A nanobody against a TfoX/Sxy family protein

The surface this nanobody covers on its target, a TfoX/Sxy family protein from Candidatus Comchoanobacteraceae, is a hydrophobic patch on neighbouring helices, bordered by acidic side chains and a short loop. The structures and binding outcomes described here all come from a prediction model, not from experiment.

Target sequence: MDRQETISQLKKIKNIGPAMAKKLYDAEIYRLEDLIKLGAEEAYIKIDESGGFCGIHHPAYLYALEGAIIDCGWKDLPQERKHELKAFAARL

Starting nanobody: EVQLVESGGGLVQPGGSLRLSCAASGFTFSSYLMSWVRQAPGKGLEWVSYIGVSGELINYADSVKGRFTISRDNSKNTLYLQMNSLRAEDTASYYCARFSTKRGAYDVWGQGTLVTVSS

Here is the predicted structure of the unmutated complex.
């Protein structure tokens, strides 16, 4: 699949809009199965290393990735998991 | 303790049906993506299907599409696999597994339930 088609498929994932789909593609994350295998934290690191966040770390990106993996809206994640992800982002 | 227990396996003829259950305990079942994974005798593990926490995200291996249906009942902490049109190549031990987003891997496995498809 080409870039445009891949981004179109990534946008179908829960919590993943056009901007995040482009960031995933640029980080060589092309399918939901790739994201599932990495997990939210490692996927976030790959996007950051590719320059996708422009040095700006925001826990909402991690919440979106986590929810994409488990099929949960990013606002509805368990509070304990949100706390862990927020702490992870703060250490970067 | 975190536990997954499969049931519902048995001997069935080709073309037959079985329904597998996986009872979860010791964790918040509704917060985890769950999968069925199978292992044919003497073979490696083969992923079969996964289902997301809301039941909206569902996927199947090509070898079982159209024949198997994964479902979950979060109020009963139970994962299901309805297997129809069974074939000899479906003979395997079937495991349910909990996915850990922290590890990017399945971190809790059941003991498995044996499905044998034979004339």
């Amino acid at each position: 699949m080409d870039r445009q088609e891949t981004i179109s498929q990534l946008k179908k994932i829960k919590n993943i809009g056009p901007a995040m789909a482009k960031k995933l593609y640029d980080a060589e994350i092309y399918r939901l199965e790739d994201l599932i295998k990495l997990g939210a934290e490692e996927a976030y690191i790959k996007i950051d290393e590719s320059g996708g966040f422009c040095g700006i770390h925001h826990p909402a990106y991690l919440y979106a990735l986590e929810g994409a993996i488990i099929d949960c809206g990013w606002k509805d994640l368990p509070q304990e998991r949100k706390h862990e992800l927020k702490a992870f982002a703060a250490r970067l | 303790e975190v536990q997954l227990v499969e049931s519902g396996g048995g001997l069935v003829q080709p073309g037959g049906s079985l329904r597998l259950s996986c009872a979860a305990s010791g964790f918040t079942f509704s917060s985890y993506l769950m999968s069925w994974v199978r292992q044919a005798p003497g073979k490696g593990l083969e992923w079969v299907s996964y289902i997301g926490v809301s039941g909206e995200l569902i996927n199947y291996a090509d070898s079982v599409k159209g024949r198997f249906t994964i479902s979950r009942d979060n109020s009963k902490n139970t994962l299901y696999l309805q297997m129809n049109s069974l074939r000899a190549e479906d003979t395997a031990s079937y495991y349910c597994a909990r996915f850990s987003t922290k590890r990017g891997a399945y971190d809790v496995w059941g003991q498995g339930t044996l499905v044998t498809v034979s004339s």

Numbering is sequential along each chain, with no antibody scheme. The target's Leu32, Ile36, Ile69 and Ile70 form the patch, with Glu33, Glu66 and the loop residue Asp71 around it. The nanobody's CDR2 runs along Ile70 and Asp71, CDR1 touches Ile70, and CDR3 covers Ile36, Ile69 and Glu66. Every substitution is made in the nanobody and judged against the template, the best design so far.

Step 1. Leu57→Asn changes a CDR2 residue that packs against the target's Leu32 and Asp71 and makes a backbone hydrogen bond to Asp71. The variant is expected to be a weaker binder and is dropped. The model cannot place it reliably, perhaps because a polar amide is a poorer partner for Leu32.

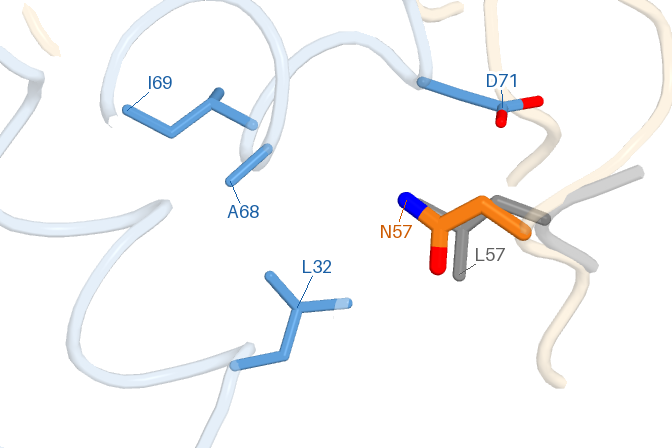
Leu57→Asn laid onto the template's pose near target Leu32, Ala68, Ile69 and Asp71, with the old side chain gray, the new one orange and the target's residues blue. In every panel, a dashed line is a polar contact in that particular model; the discussion ignores those that don't recur across predictions.

Step 2. Glu56→Asn removes a CDR2 carboxylate that forms a salt bridge with target Lys14 but also lies close to the like-charged Asp71. A weaker binder is expected, and Glu56 stays. No dependable pose emerges, though the salt bridge may be worth more than the repulsion costs.

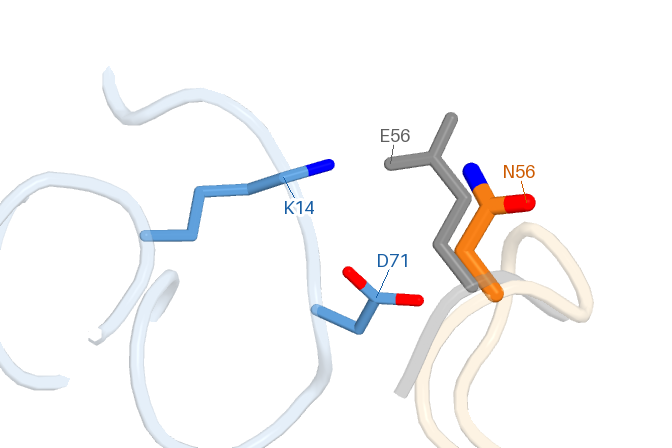
Glu56→Asn beside target Lys14 and Asp71.

Step 3. Ser54→Asp + Lys102→Ser alters two loops. In CDR2, Ser54 hydrogen-bonds to target Asp71 through side chain and backbone, while Lys102 in CDR3 only grazes target Glu41, Arg81 and Glu84. This pair is expected to be a much weaker binder and is discarded. Its pose is uncertain. A carboxylate facing Asp71 is a plausible cause, but so is losing a positive charge near two glutamates.

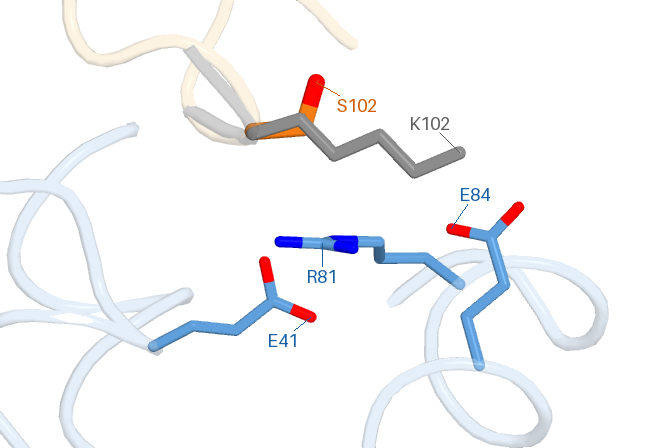
Lys102→Ser laid onto the template's pose, with target Glu41, Arg81 and Glu84.

Step 4. Leu57→Asn + Gly104→Val again replaces the leucine on target Leu32, along with a CDR3 glycine that skims the target from Ile36 to Gly39. The result is expected to be a stronger binder and becomes the template. Val104 packs on target Gly39, and Asn57 still touches Leu32 and Asp71 while hydrogen-bonding to the backbone of Ala68. The nanobody's Tyr50 and Lys102 gain packing on target Glu33 and Glu84 respectively, although Glu56 loses its salt bridge and CDR3 leaves target Ile69. Since Asn57 alone was unfavorable, the gain probably comes from valine, which adds nonpolar surface and may stiffen the loop.

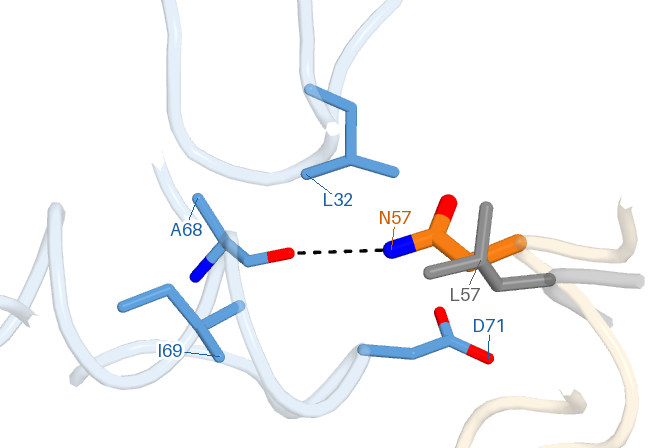
Leu57→Asn among target Leu32, Ala68, Ile69 and Asp71.

Step 5. Asn57→Asp + Phe99→Trp changes the amide bonded to the target's Ala68 backbone and enlarges the CDR3 ring resting on target Ile36. The model expects a much weaker binder, so neither is kept. There is no reliable pose to inspect. Aspartate cannot donate a side-chain hydrogen bond and would put negative charge beside Asp71, but this step cannot separate that from the larger ring.

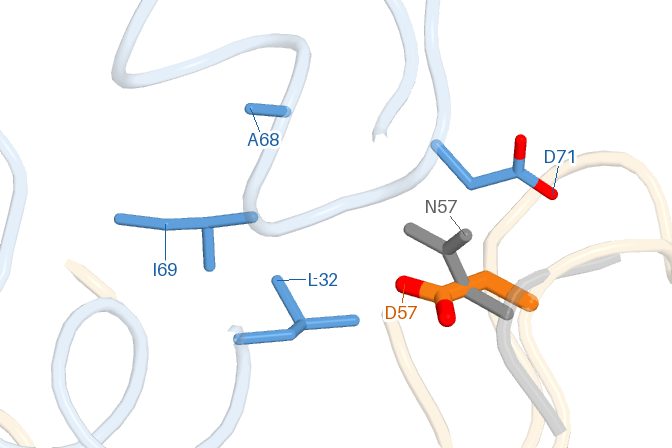
Asn57→Asp laid onto the template's pose, with target Leu32, Ala68, Ile69 and Asp71.

Step 6. Ser54→Gly + Phe99→Ile removes the hydroxyl bonded to target Asp71 and the aromatic ring on target Ile36. The variant is expected to be a far weaker binder, and the template stands. The model finds no convincing placement. A lost hydrogen bond, poorer coverage of Ile36, or both could be responsible.

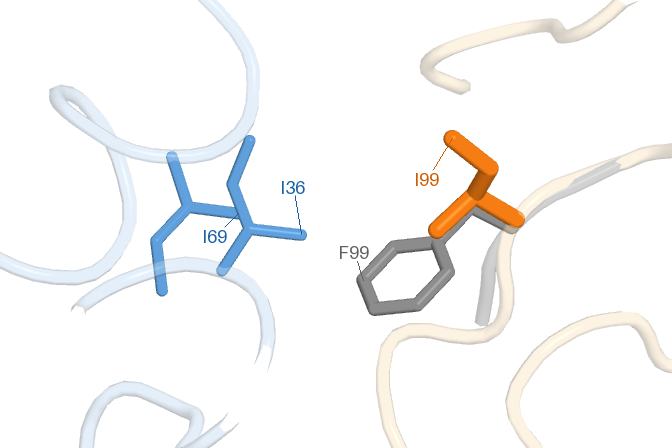
Phe99→Ile laid onto the template's pose near target Ile36 and Ile69.

Step 7. Phe99→Trp + Ser100→Asp changes the ring on target Ile36 and its neighbour, which has no lasting target contact. Together they give what is expected to be a stronger binder, and both are carried forward. Trp99 packs on Ile36, while Asp100 makes no consistent contact. In CDR2, Gly55 and Asn57 gain backbone hydrogen bonds to target Asp71 and Val53 packs against it, though Val104 in CDR3 leaves target Gly39. The broader indole may cover Ile36 better, or Asp100 may shape the loop, and neither is tested alone. Tryptophan can evidently be accommodated, which casts suspicion on Asp57 in step 5.

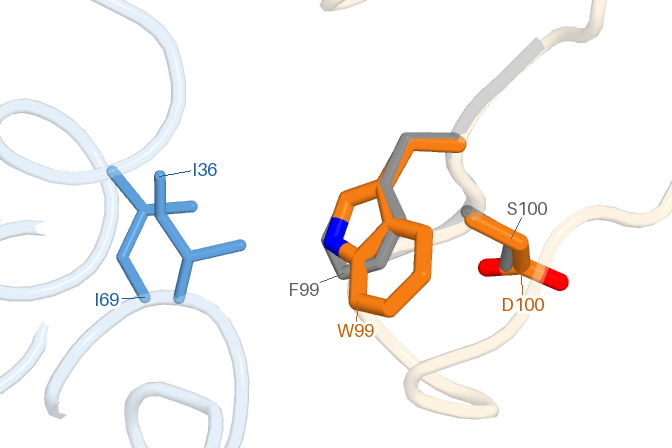
Phe99→Trp + Ser100→Asp, with target Ile36 and Ile69.

Step 8. Asn57→Thr + Trp99→Tyr replaces the residue touching target Leu32, Ala68 and Asp71, and the indole on target Ile36. A much weaker binder is expected, and both are set aside. Thr57 hydrogen-bonds to Asp71 but loses Leu32 and Ala68. Tyr99 packs on Ile36 and Ile69 and bonds to the Ile36 backbone. Elsewhere, the nanobody's Leu33, Tyr50 and Ser54 gain contacts with the target, while Val104 loses target Lys37. With so much gained, the contacts do not readily explain the size of the drop.

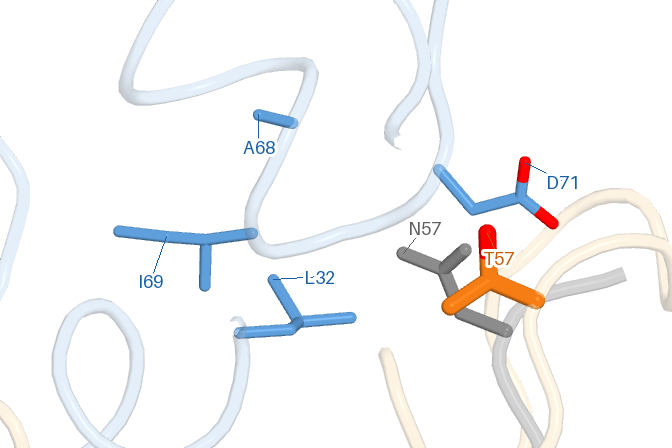
Asn57→Thr beside target Leu32, Ala68, Ile69 and Asp71.

Step 9. Asn59→Lys puts a positive charge where an amide hydrogen-bonds to target Glu33. This variant is expected to be a much weaker binder, so Asn59 remains. Lys59 does form a salt bridge with Glu33, but it also comes close to target Arg31. Repulsion there, with the cost of confining a long charged side chain, probably outweighs the new ion pair.

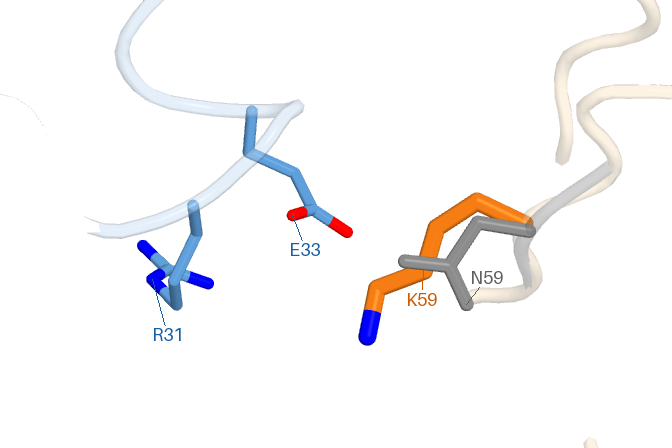
Asn59→Lys with target Arg31 and Glu33.

Step 10. Asn57→Leu restores the original residue in place of the amide that packs on target Leu32 and Asp71 and bonds to the Ala68 backbone. The prediction is for a stronger binder, which becomes the template. Leu57 gives up the Ala68 bond but keeps the packing and the backbone bond to Asp71. The nanobody's Leu33 regains target Ile70, while its Val53 stops packing on Asp71. As in step 1, leucine outperforms asparagine, suggesting that nonpolar contact with Leu32 matters more than an extra hydrogen bond.

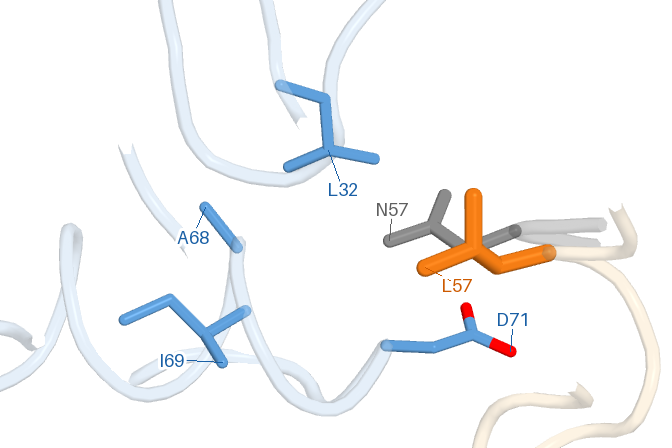
Asn57→Leu among target Leu32, Ala68, Ile69 and Asp71.

Step 11. Val53→Gln + Thr101→Val makes one site polar and another nonpolar. Val53 packs on target Ile70 and Cys72 and pairs with the Ile70 backbone, while Thr101 hydrogen-bonds to target Glu66 and Arg81. The combination is expected to be a far weaker binder and is not kept. No trustworthy pose results. Glutamine may suit its nonpolar neighbours poorly, and valine, though shaped like threonine, lacks the hydroxyl for those bonds.

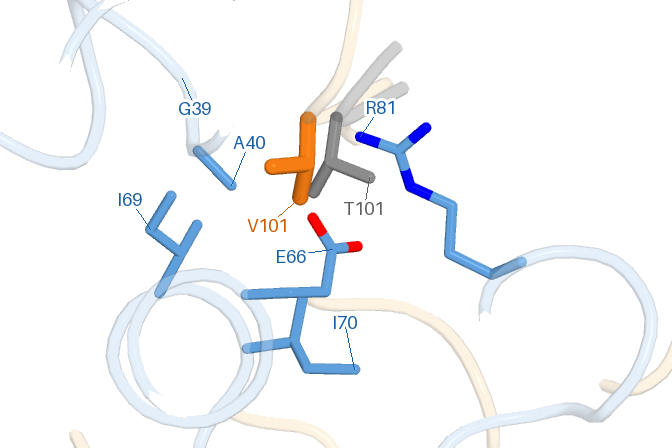
Thr101→Val laid onto the template's pose, with target residues including Glu66, Ile69, Ile70 and Arg81.

Step 12. Gly52→Ala + Ser54→Phe adds bulk to CDR2, where Gly52 lightly touches target Ile70 and Asp71, and Ser54 now bonds to both Lys14 and Asp71 of the target. The expectation is a much weaker binder, leaving the template unchanged. The model cannot settle on a pose. Phenylalanine forfeits the hydroxyl's bonds, and even a methyl at position 52 might crowd the loop.

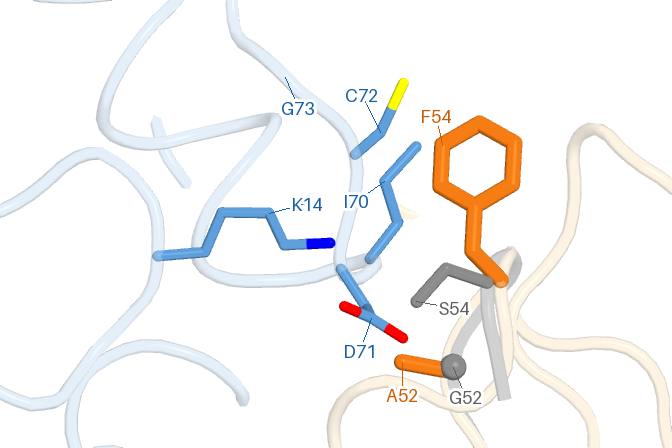
Gly52→Ala + Ser54→Phe laid onto the template's pose, with target Lys14, Ile70, Asp71, Cys72 and Gly73.

Step 13. Tyr50→Pro + Gly52→Ser replaces a tyrosine that hydrogen-bonds to target Glu33 and packs on Ile36, along with the glycine beside target Ile70 and Asp71. It is expected to be a much weaker binder and is dropped. Its placement is unresolved. Proline supplies neither ring face nor hydroxyl and could distort the strand leading into CDR2, so the serine's share is unknown.

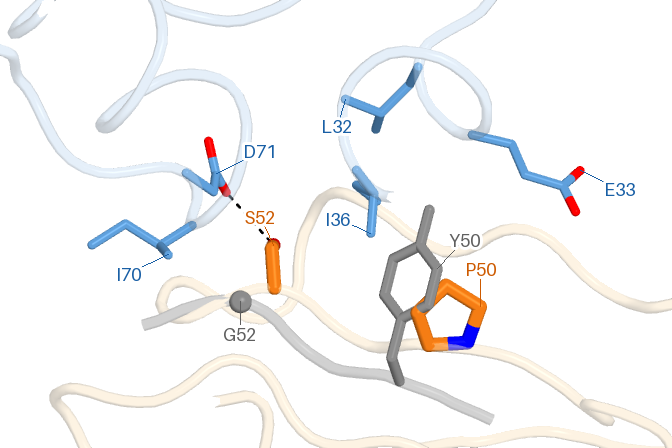
Tyr50→Pro + Gly52→Ser with target Leu32, Glu33, Ile36, Ile70 and Asp71.

Step 14. Gly52→Arg + Leu57→Tyr enlarges both the glycine near target Ile70 and Asp71 and the leucine on target Leu32. A far weaker binder is expected, and neither substitution is retained. Without a credible pose, crowding of CDR2 against the target is only an inference, and either residue could cause it.

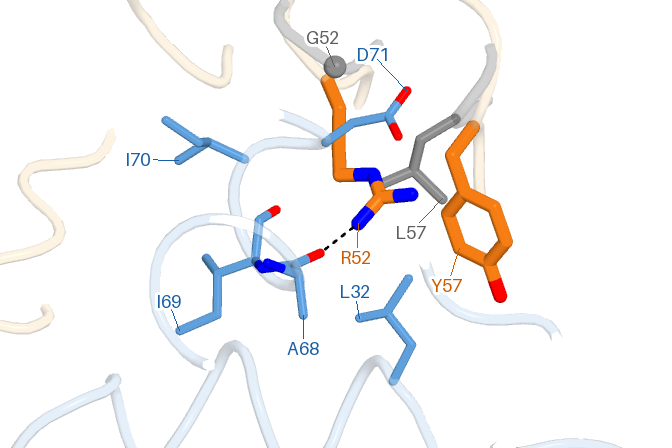
Gly52→Arg + Leu57→Tyr near target Leu32, Ala68, Ile69, Ile70 and Asp71.

Step 15. Trp99→Arg + Val104→Gly changes two nonpolar CDR3 contacts, the indole on target Ile36 and the valine now packed on target Lys37 and Leu38. This design is expected to be a much weaker binder and is discarded. The model gives it no secure position. Arginine would bring charge onto a hydrophobic surface, and glycine reverses the likely gain of step 4.

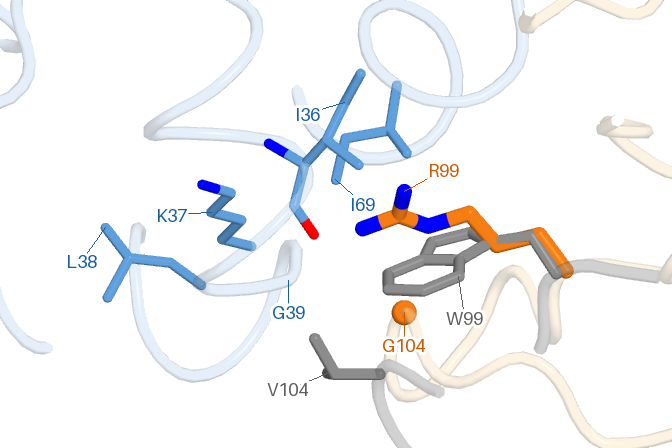
Trp99→Arg + Val104→Gly laid onto the template's pose, with target Ile36, Lys37, Leu38, Gly39 and Ile69.

Step 16. Tyr50→Arg replaces the aromatic residue that bonds to target Glu33 and packs on target Ile36. The model expects a much weaker binder, so Tyr50 stays. Arg50 forms a salt bridge with Glu33 and still touches Ile36. However, Ser54 and Gly55 lose their backbone bonds to target Asp71, and Glu56 loses the salt bridge to target Lys14 that the template had recovered. The new ion pair seems to come at the price of unseating CDR2.

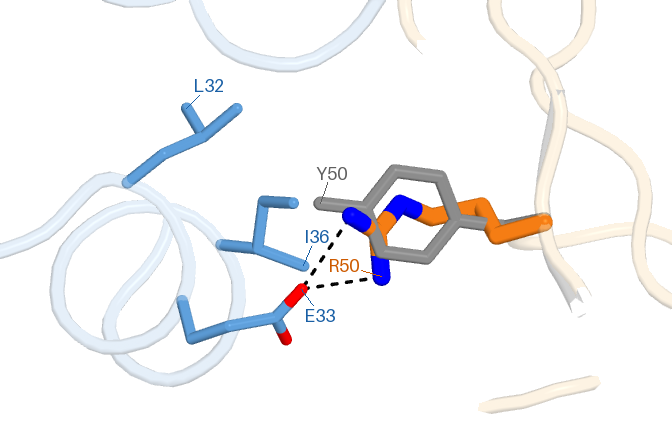
Tyr50→Arg with target Leu32, Glu33 and Ile36.

The best design is the template from step 10, which differs from the start by Phe99→Trp + Ser100→Asp + Gly104→Val. It is expected to be a much stronger binder than the starting nanobody, and its interface is modelled with confidence.

Final nanobody: EVQLVESGGGLVQPGGSLRLSCAASGFTFSSYLMSWVRQAPGKGLEWVSYIGVSGELINYADSVKGRFTISRDNSKNTLYLQMNSLRAEDTASYYCARWDTKRVAYDVWGQGTLVTVSS

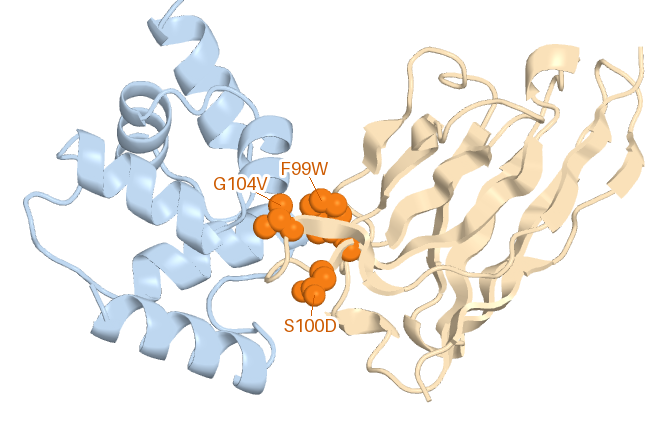
The final complex, with the target pale blue, the nanobody pale orange and the side chains that differ from the start as orange spheres.

Against this target, the predictions favor a CDR2 whose backbone wraps around the target's Ile70 and Asp71. In the nanobody, that goes with glycine at 52, valine at 53, a small hydroxyl at 54, glutamate at 56 for target Lys14, and leucine at 57 for target Leu32, with Leu33 of CDR1 also covering Ile70. Target Glu33 is best met by the neutral hydrogen-bond donors Tyr50 and Asn59. In CDR3, the favored arrangement has a large aromatic at 99 on target Ile36, here tryptophan accompanied by Asp100, and valine at 104 against target Lys37 and Leu38. Thr101 bonds to target Glu66 and Arg81, and Lys102 pairs with target Glu84.

The predictions disfavor positive charges at nanobody positions 50 and 59, even though each forms a salt bridge with target Glu33. They also argue against aspartate at 54 or 57, any side chain at 52, and loss of the aromatic ring at 99, although these were only tried alongside other substitutions and are less certain.